# Reshaping a nanobody against a helix-turn-helix protein

The target was a helix-turn-helix domain-containing protein from *Catenibacterium*.

Target sequence: MKSTGERIKALLNEKKITQRQLAELSGVTESAISHYIKGDRIPSGVASVNIACALSTTVNYISGKDDLLDFSSVKRILDRNKSKMTNEEKAELIELLFRKD

Starting nanobody, numbered sequentially rather than by an antibody scheme: QVQLVETGGGLVQTGGSLRLSCKASGRSVSLLSVGWFRQAPGKERDFVAKISKILGTITYADSVKGRFTISRDNASNMVYLLMNNLKPEDTAVYYCAASFAPFVFAGDEGQYNYWGQGTQVTVSS

Predicted complex (target, then binder):
């Protein structure tokens, strides 16, 4: 079973993108990406959205184990960031979380 | 590498209007989430408005809602900030900022990797 970090690393190798390039494309720090790849840290919902978009994949794919985001995970992401987001930003985040391509 | 250049600043009377322009070069503006920030003398830099790259979601600071309009023109590689009904408290240096990140929180300056030099807007009473 591949971890989130192993899936990110595999996509970087496949697409010939460096960790630094992923950091620029995702807006996530290179240090955070290194920790995700090592398995020391799990990306937040927002970080997962930005990384998935940068790698032209889905949040479901990089989350590992082929599990779908469940309702309580989505609710937790929204609740944790509630004071930072407008309703328009919440709708945007939900759309990006479930975006397929 | 992305470069951003702001223009359109100047002196205007209370109630007046200005349109700020942000010219992007190096990459298409369609690949960027773009925001406007401002810094008044002696104050911290504040969020003004943003437009996200993927969904085009627009967010405004409460203090400018209904008065300011952000827009993007992919053909000219420009982002605009139309500022109507200007007030003395709008006086600041205005900065255009950009990120490749698809989702950027309003006011999170750390997510923006590219910044312009700024343009002065002065609103006289």
């Amino acid at each position: 079973m591949k971890s989130t970090g192993e899936r990110i690393k595999a996509l970087l190798n496949e697409k010939k993108i460096t960790q630094r390039q992923l950091a620029e494309l995702s807006g996530v720090t290179e240090s955070a990406i290194s920790h995700y790849i090592k398995g020391d840290r799990i990306p937040s919902g927002v970080a997962s959205v930005n990384i998935a978009c940068a790698l032209s994949t889905t949040v479901n794919y990089i989350s590992g184990k082929d599990d779908l985001l469940d309702f309580s995970s989505v609710k937790r992401i929204l609740d944790r960031n509630k004071s930072k987001m407008t309703n328009e930003e919440k709708a945007e985040l939900i759309e990006l979380l479930f975006r397929k391509d | 590498q992305v470069q951003l250049v702001e223009t359109g600043g100047g002196l205007v009377q209370t109630g007046g209007s200005l349109r700020l322009s942000c010219k992007a070069s190096g990459r298409s503006v369609s690949l960027l989430s773009v925001g406007w920030f401002r810094q008044a003398p002696g104050k911290e830099r504040d969020f003004v408005a943003k437009i996200s790259k993927i969904l085009g979601t627009i967010t405004y600071a409460d203090s400018v809602k209904g008065r300011f309009t952000i827009s993007r023109d992919n053909a000219s590689n420009m982002v605009y900030l139309l500022m109507n009904n200007l007030k003395p408290e709008d006086t600041a240096v205005y900065y255009c900022a950009a990120s490749f990140a698809p989702f950027v929180f309003a006011g999170d300056e750390g997510q923006y990797n590219y910044w312009g030099q700024g343009t002065q807007v002065t609103v006289s009473s």

All structures here were computed, and every change in binding is a prediction, not a measurement.

## The CDR2 and CDR3 contact surfaces

The first mutant combined S52D and F100W, and its modelled interaction was much weaker than that of the starting nanobody, the initial baseline. The binder's Ser52 had formed a hydrogen bond to target Glu92, while Phe100 had rested against target Glu24 and Leu25. The mutant could not be placed reliably on the target. An aspartate beside a glutamate may have caused repulsion, although the bulkier tryptophan could also have been responsible.

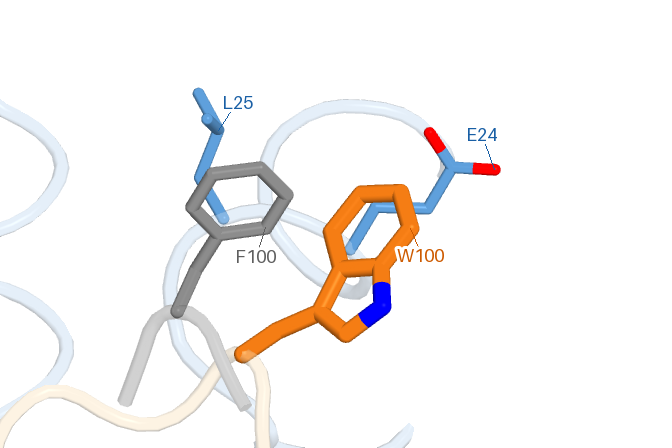
F100W beside target Glu24 and Leu25, with the old side chain in gray, the new one in orange and target residues in blue. Dashes in these pictures mark polar contacts in a single prediction; the text goes by what most predictions agree on, which may be fewer bonds.

Pairing F100V with P102N was predicted to be severely damaging. In the baseline, these CDR3 residues touched separate patches of the target, Phe100 at Glu24 and Leu25, and Pro102 at Asn50 and Cys53. No convincing bound arrangement emerged. Valine offers less surface than phenylalanine, and asparagine is more polar than proline, so either could have loosened the fit.

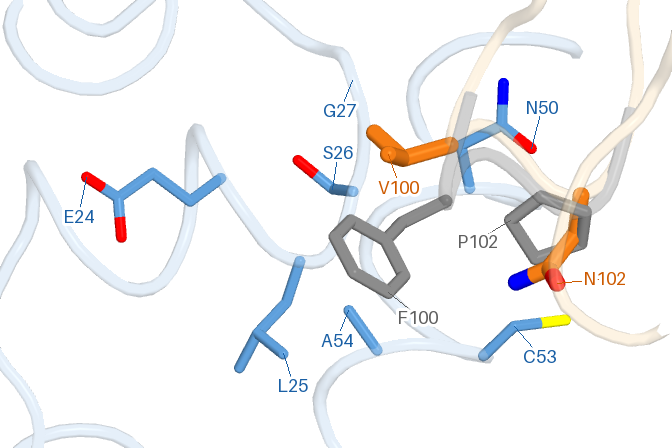
P102N and F100V, with target residues including Glu24, Leu25, Asn50 and Cys53.

L55Y together with A101H was expected to reduce affinity sharply. The binder's Leu55 had lain along a target helix at Glu92, Glu95 and Leu96, while Ala101 had only grazed target Leu25, Ser26, Gly27 and Asn50. Both substitutions added a ring, which suggested crowding, but the complex was too uncertain to locate any clash.

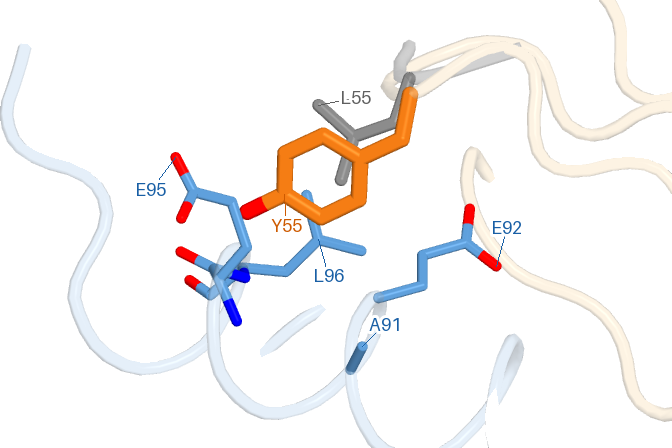
L55Y, overlaid on the baseline pose, near target Glu92, Glu95 and Leu96.

With F100Y and F105R, the modelled interaction got weaker. Tyr100 preserved the contacts with target Glu24 and Leu25. The binder's Phe105, however, had nestled among target Val46, Asn81, Lys84 and Met85, and arginine retained only Met85. A new salt bridge from binder Lys50 to target Glu92 did not compensate. The lost packing made Arg105 the likelier cause, though it was not tested alone.

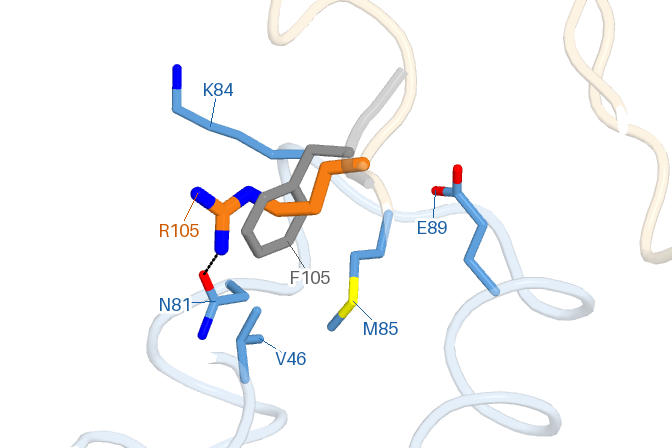
F105R among target Val46, Asn81, Lys84, Met85 and Glu89.

The combination of I58R and P102K weakened the modelled interaction greatly. The binder's Ile58 had made only glancing contact with target Glu88, whereas Pro102 had sat directly against target Asn50 and Cys53. A long, charged lysine may have fitted poorly there, but without a dependable model the two effects could not be separated.

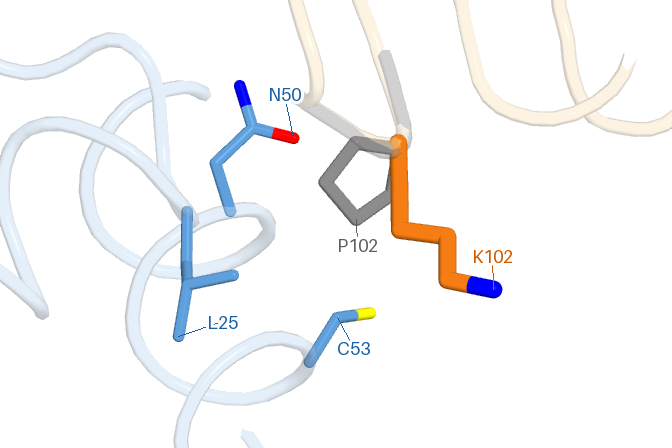
P102K near target Leu25, Asn50 and Cys53.

## The aromatic side chains of CDR3

F100Q, made alone, was expected to reduce affinity. It removed the ring that had covered target Glu24 and Leu25, and the nanobody's placement became uncertain. A flat ring can lie against both a leucine and the carbon stem of a glutamate, and flexible, polar glutamine was probably a poor replacement for that surface.

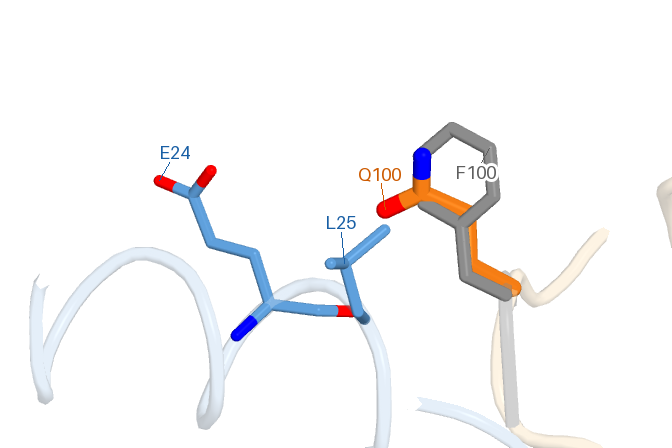
F100Q next to target Glu24 and Leu25.

Combining F100Q with F105L was predicted to be damaging. This time a bound structure could be read: Gln100 merely brushed target Glu24 and Leu25, and Leu105 kept target Met85 but lost Val46, Asn81 and Lys84. Binder Pro102 gained contact with target Ser26. Meanwhile, binder Lys50 and Leu55 lost their packing with target Glu89 and Leu96, respectively, and binder Tyr114 lost its hydrogen bond to target Glu24. Neither new side chain seemed to fill the space its phenylalanine had left.

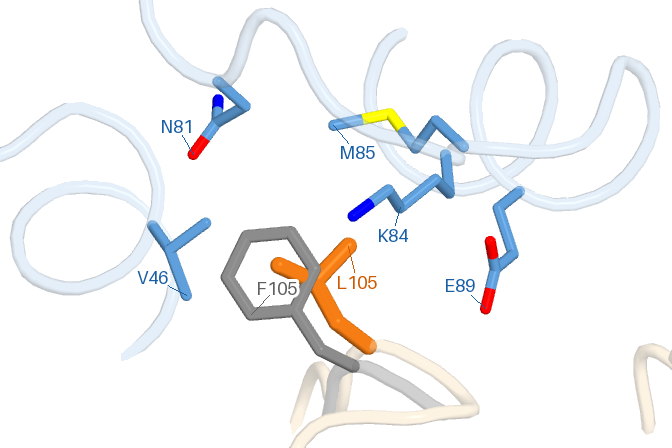
F105L with target Val46, Asn81, Lys84, Met85 and Glu89.

For F103R with V104P, the expected loss of affinity was large. The binder's Phe103 had been surrounded by target Val46, Glu89, Glu92, Leu93 and Leu96, with its backbone hydrogen-bonded to Asn50. Its neighbour Val104 had scarcely reached target Glu89. The mutant found no trustworthy position on the target. Burying a charge among valine and leucines was a plausible cause, as was distortion of the loop by proline.

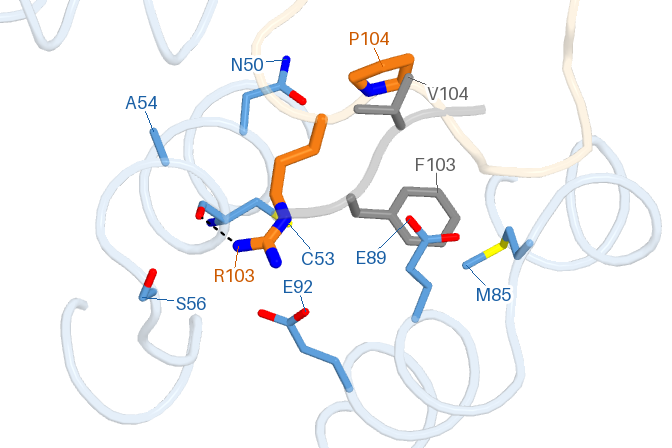
F103R and V104P, with target residues including Asn50, Cys53, Met85, Glu89 and Glu92.

## Around target Glu92 and Asn50

T57K with N113D was predicted to be tolerated, with no clear gain, and the baseline was kept. The binder's Thr57 had touched target Glu88 and Glu92, but lysine kept only Glu92. Asp113 lost the faint contact that asparagine had made with target Glu24.

Elsewhere, binder Arg27 gained a salt bridge to target Glu24, Lys53 a hydrogen bond to the backbone of target Leu25, and Pro102 a contact with target Ser26. In exchange, binder Ser52 lost its hydrogen bond to target Glu92, and Leu55 came away from target Glu92 and Glu95. These shifts may have roughly cancelled.

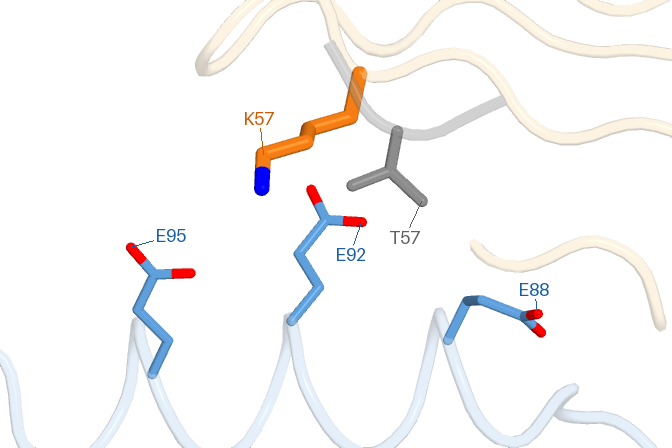
T57K facing target Glu88, Glu92 and Glu95.

P102A made the modelled interaction much stronger, and this mutant became the baseline. Proline had leaned on target Asn50 and Cys53. Alanine kept the Cys53 contact and formed a backbone hydrogen bond to Asn50, while binder Thr57 gained a hydrogen bond to target Glu92.

Proline lacks a backbone NH, so replacing it frees a hydrogen-bond donor and relaxes the loop's geometry. Asparagine and lysine would have done that too, yet both had appeared in much poorer double mutants. Alanine's small size may therefore have mattered as well.

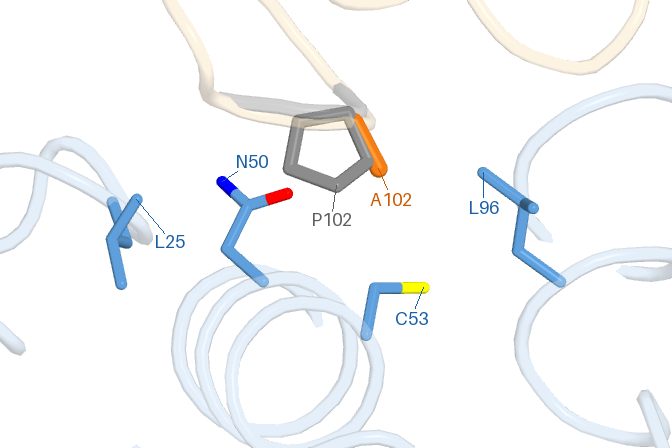
P102A beside target Leu25, Asn50, Cys53 and Leu96.

On this baseline, T59Y plus F103Y was predicted to be highly damaging. The binder's Thr59 had contacted target Glu89, whereas Tyr59 met Thr86. Tyr103 kept much of the phenylalanine's surroundings and the backbone bond to target Asn50. However, it lost target Met85 and traded packing against Glu89 for a hydrogen bond to that residue's backbone. The hydroxyl may have cost more to bury than the bond repaid, although Tyr59 could share the blame.

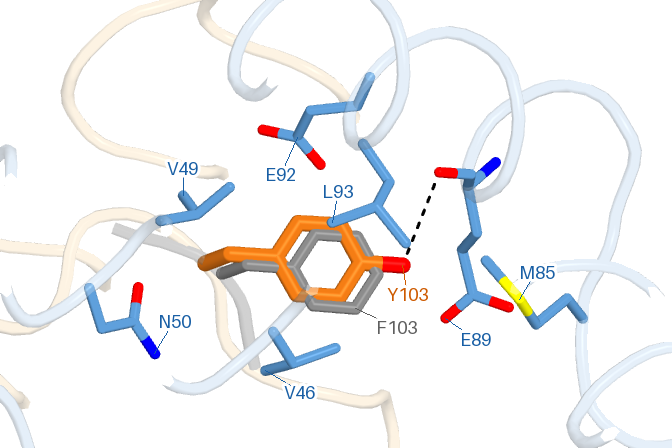
F103Y among target residues including Val46, Asn50, Met85, Glu89 and Leu93.

F103N by itself was expected to cut affinity substantially. The phenylalanine had spanned target Val46, Met85, Glu89, Glu92, Leu93 and Leu96, and with asparagine no credible complex was obtained. This single substitution pointed to Phe103 as a hydrophobic anchor that a small, polar side chain could not replace.

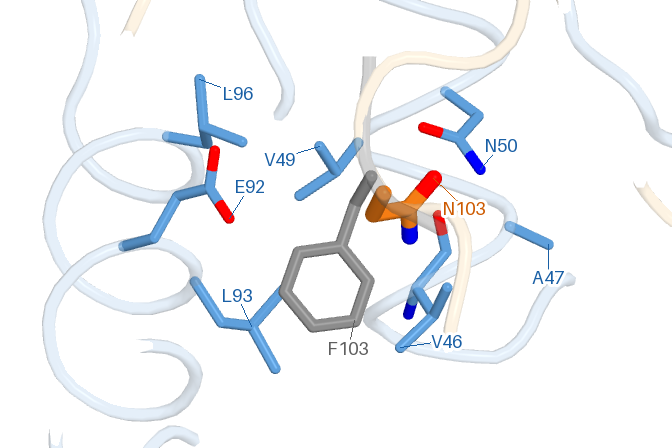
F103N, superimposed on the baseline pose, with target residues including Val46, Asn50, Leu93 and Leu96.

## The rim of the interface

F100H left the modelled interaction essentially unchanged and was not carried forward. Histidine lay against target Glu24 and Leu25 as phenylalanine had, although the hydrogen bond from binder Thr57 to target Glu92 disappeared. Set beside the glutamine result and the contacts kept by tyrosine, this suggested that a flat ring of modest size mattered more here than strong hydrophobicity.

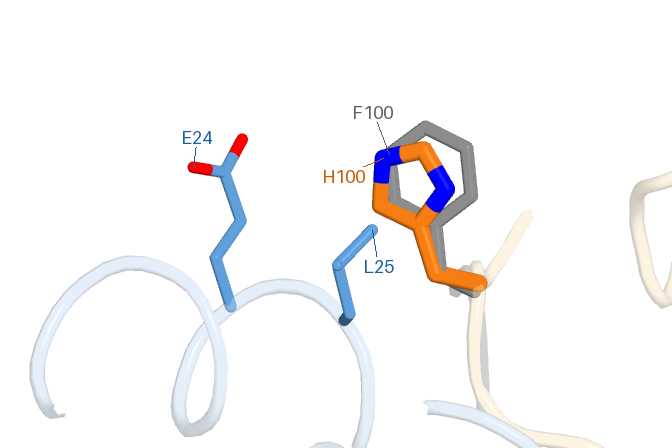
F100H against target Glu24 and Leu25.

S28A with I58L was predicted to be advantageous, and both substitutions entered the baseline. Binder position 28, in CDR1, had no persistent contact with the target before or after, and Leu58 skimmed target Glu88 just as isoleucine had. Binder Ile54 even lost contacts with target Cys53 and Arg99. The contacts did not explain the gain, and neither substitution could be credited alone.

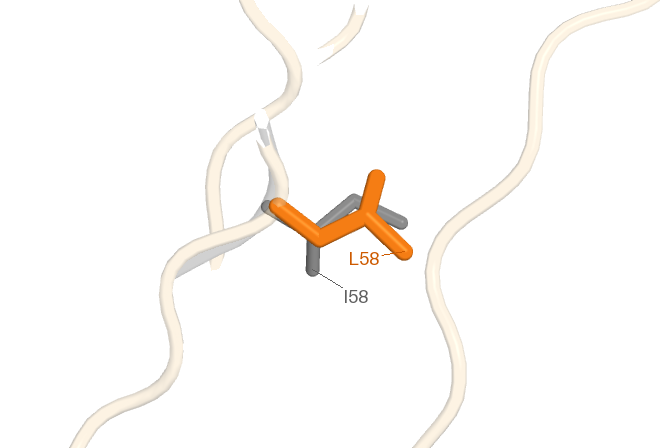
I58L, with no target residue near enough to be drawn.

## The patch around target Asn81 and Met85

F105W weakened the modelled interaction. Tryptophan retained target Val46, Asn81 and Met85 but lost Lys84. Binder Phe103 also lost contact with target Met85, and Thr57 lost its hydrogen bond to target Glu92. The larger ring system may have nudged neighbouring parts of the interface out of place.

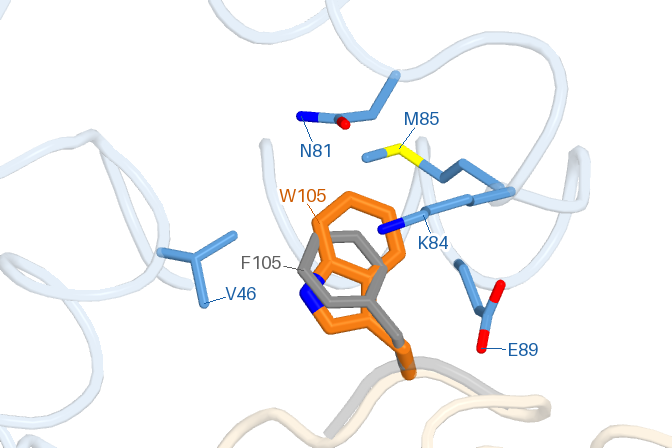
F105W amid target Val46, Asn81, Lys84, Met85 and Glu89.

Together, A102Y and F105Y were expected to reduce affinity greatly. Tyr102 kept alanine's backbone bond to target Asn50 and its contact with Cys53, and also reached Leu96. Tyr105 stayed against target Val46, Lys84 and Met85, and exchanged packing with Asn81 for a hydrogen bond to it.

Binder Lys50 gained a salt bridge to target Glu92, but Ile54 lost target Leu96 and Thr57 lost its bond to target Glu92. Tyr102 may have displaced Ile54, though the contacts did not fully account for so large a drop or show which tyrosine caused it.

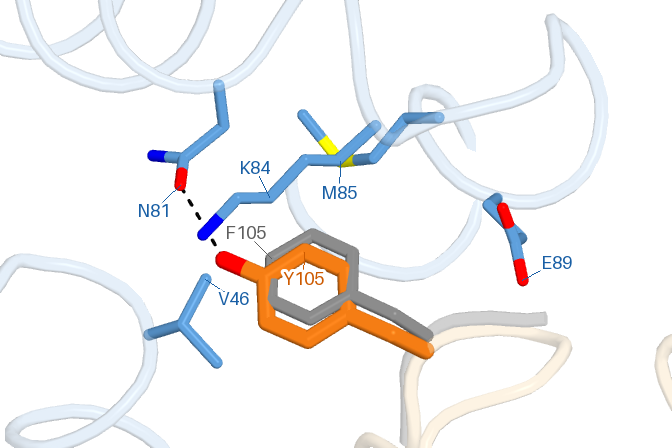
F105Y alongside target Val46, Asn81, Lys84, Met85 and Glu89.

## The interface as a whole

The best design carried S28A, I58L and P102A, and its modelled interaction was much stronger than that of the starting nanobody.

Final sequence: QVQLVETGGGLVQTGGSLRLSCKASGRAVSLLSVGWFRQAPGKERDFVAKISKILGTLTYADSVKGRFTISRDNASNMVYLLMNNLKPEDTAVYYCAASFAAFVFAGDEGQYNYWGQGTQVTVSS

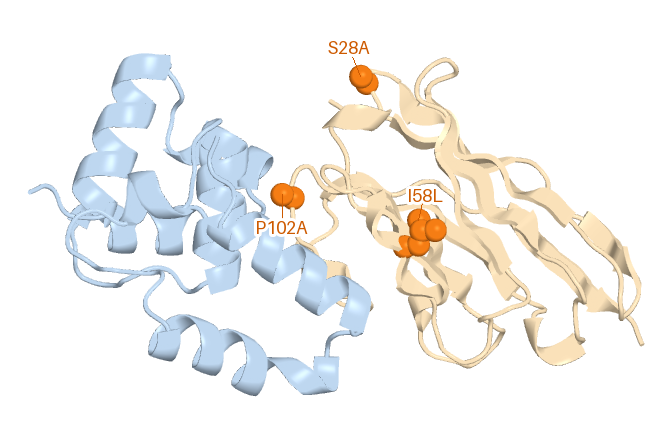
The final complex, with the target in pale blue, the binder in pale orange and the side chains from S28A, I58L and P102A as orange spheres.

The predictions favored a binder anchored by CDR3. Phenylalanine was preferred at 103, among target Val46, Met85, Leu93 and Leu96, and at 105, against target Val46, Asn81, Lys84 and Met85. Binder position 102 did best with alanine, small and with a backbone free to bond to target Asn50. Position 100 suited a flat ring, phenylalanine or histidine, over target Glu24 and Leu25. The binder's Ala106 backbone and Tyr114 added hydrogen bonds to target Glu89 and Glu24, respectively.

In the favored design, CDR2 complemented the target's acidic helix. Binder Lys50 paired with target Glu89, Ser52 and Thr57 hydrogen-bonded to target Glu92, and binder Ile54, Leu55 and Thr59 supplied packing.

The models argued against replacing Phe103 or Phe105, since even mutants with other aromatics there fared worse, and against glutamine at 100 or proline at 102. On the less certain evidence of paired substitutions, they also disfavored bulky or polar side chains at 102, an acid at 52, and added rings at 55 or 101.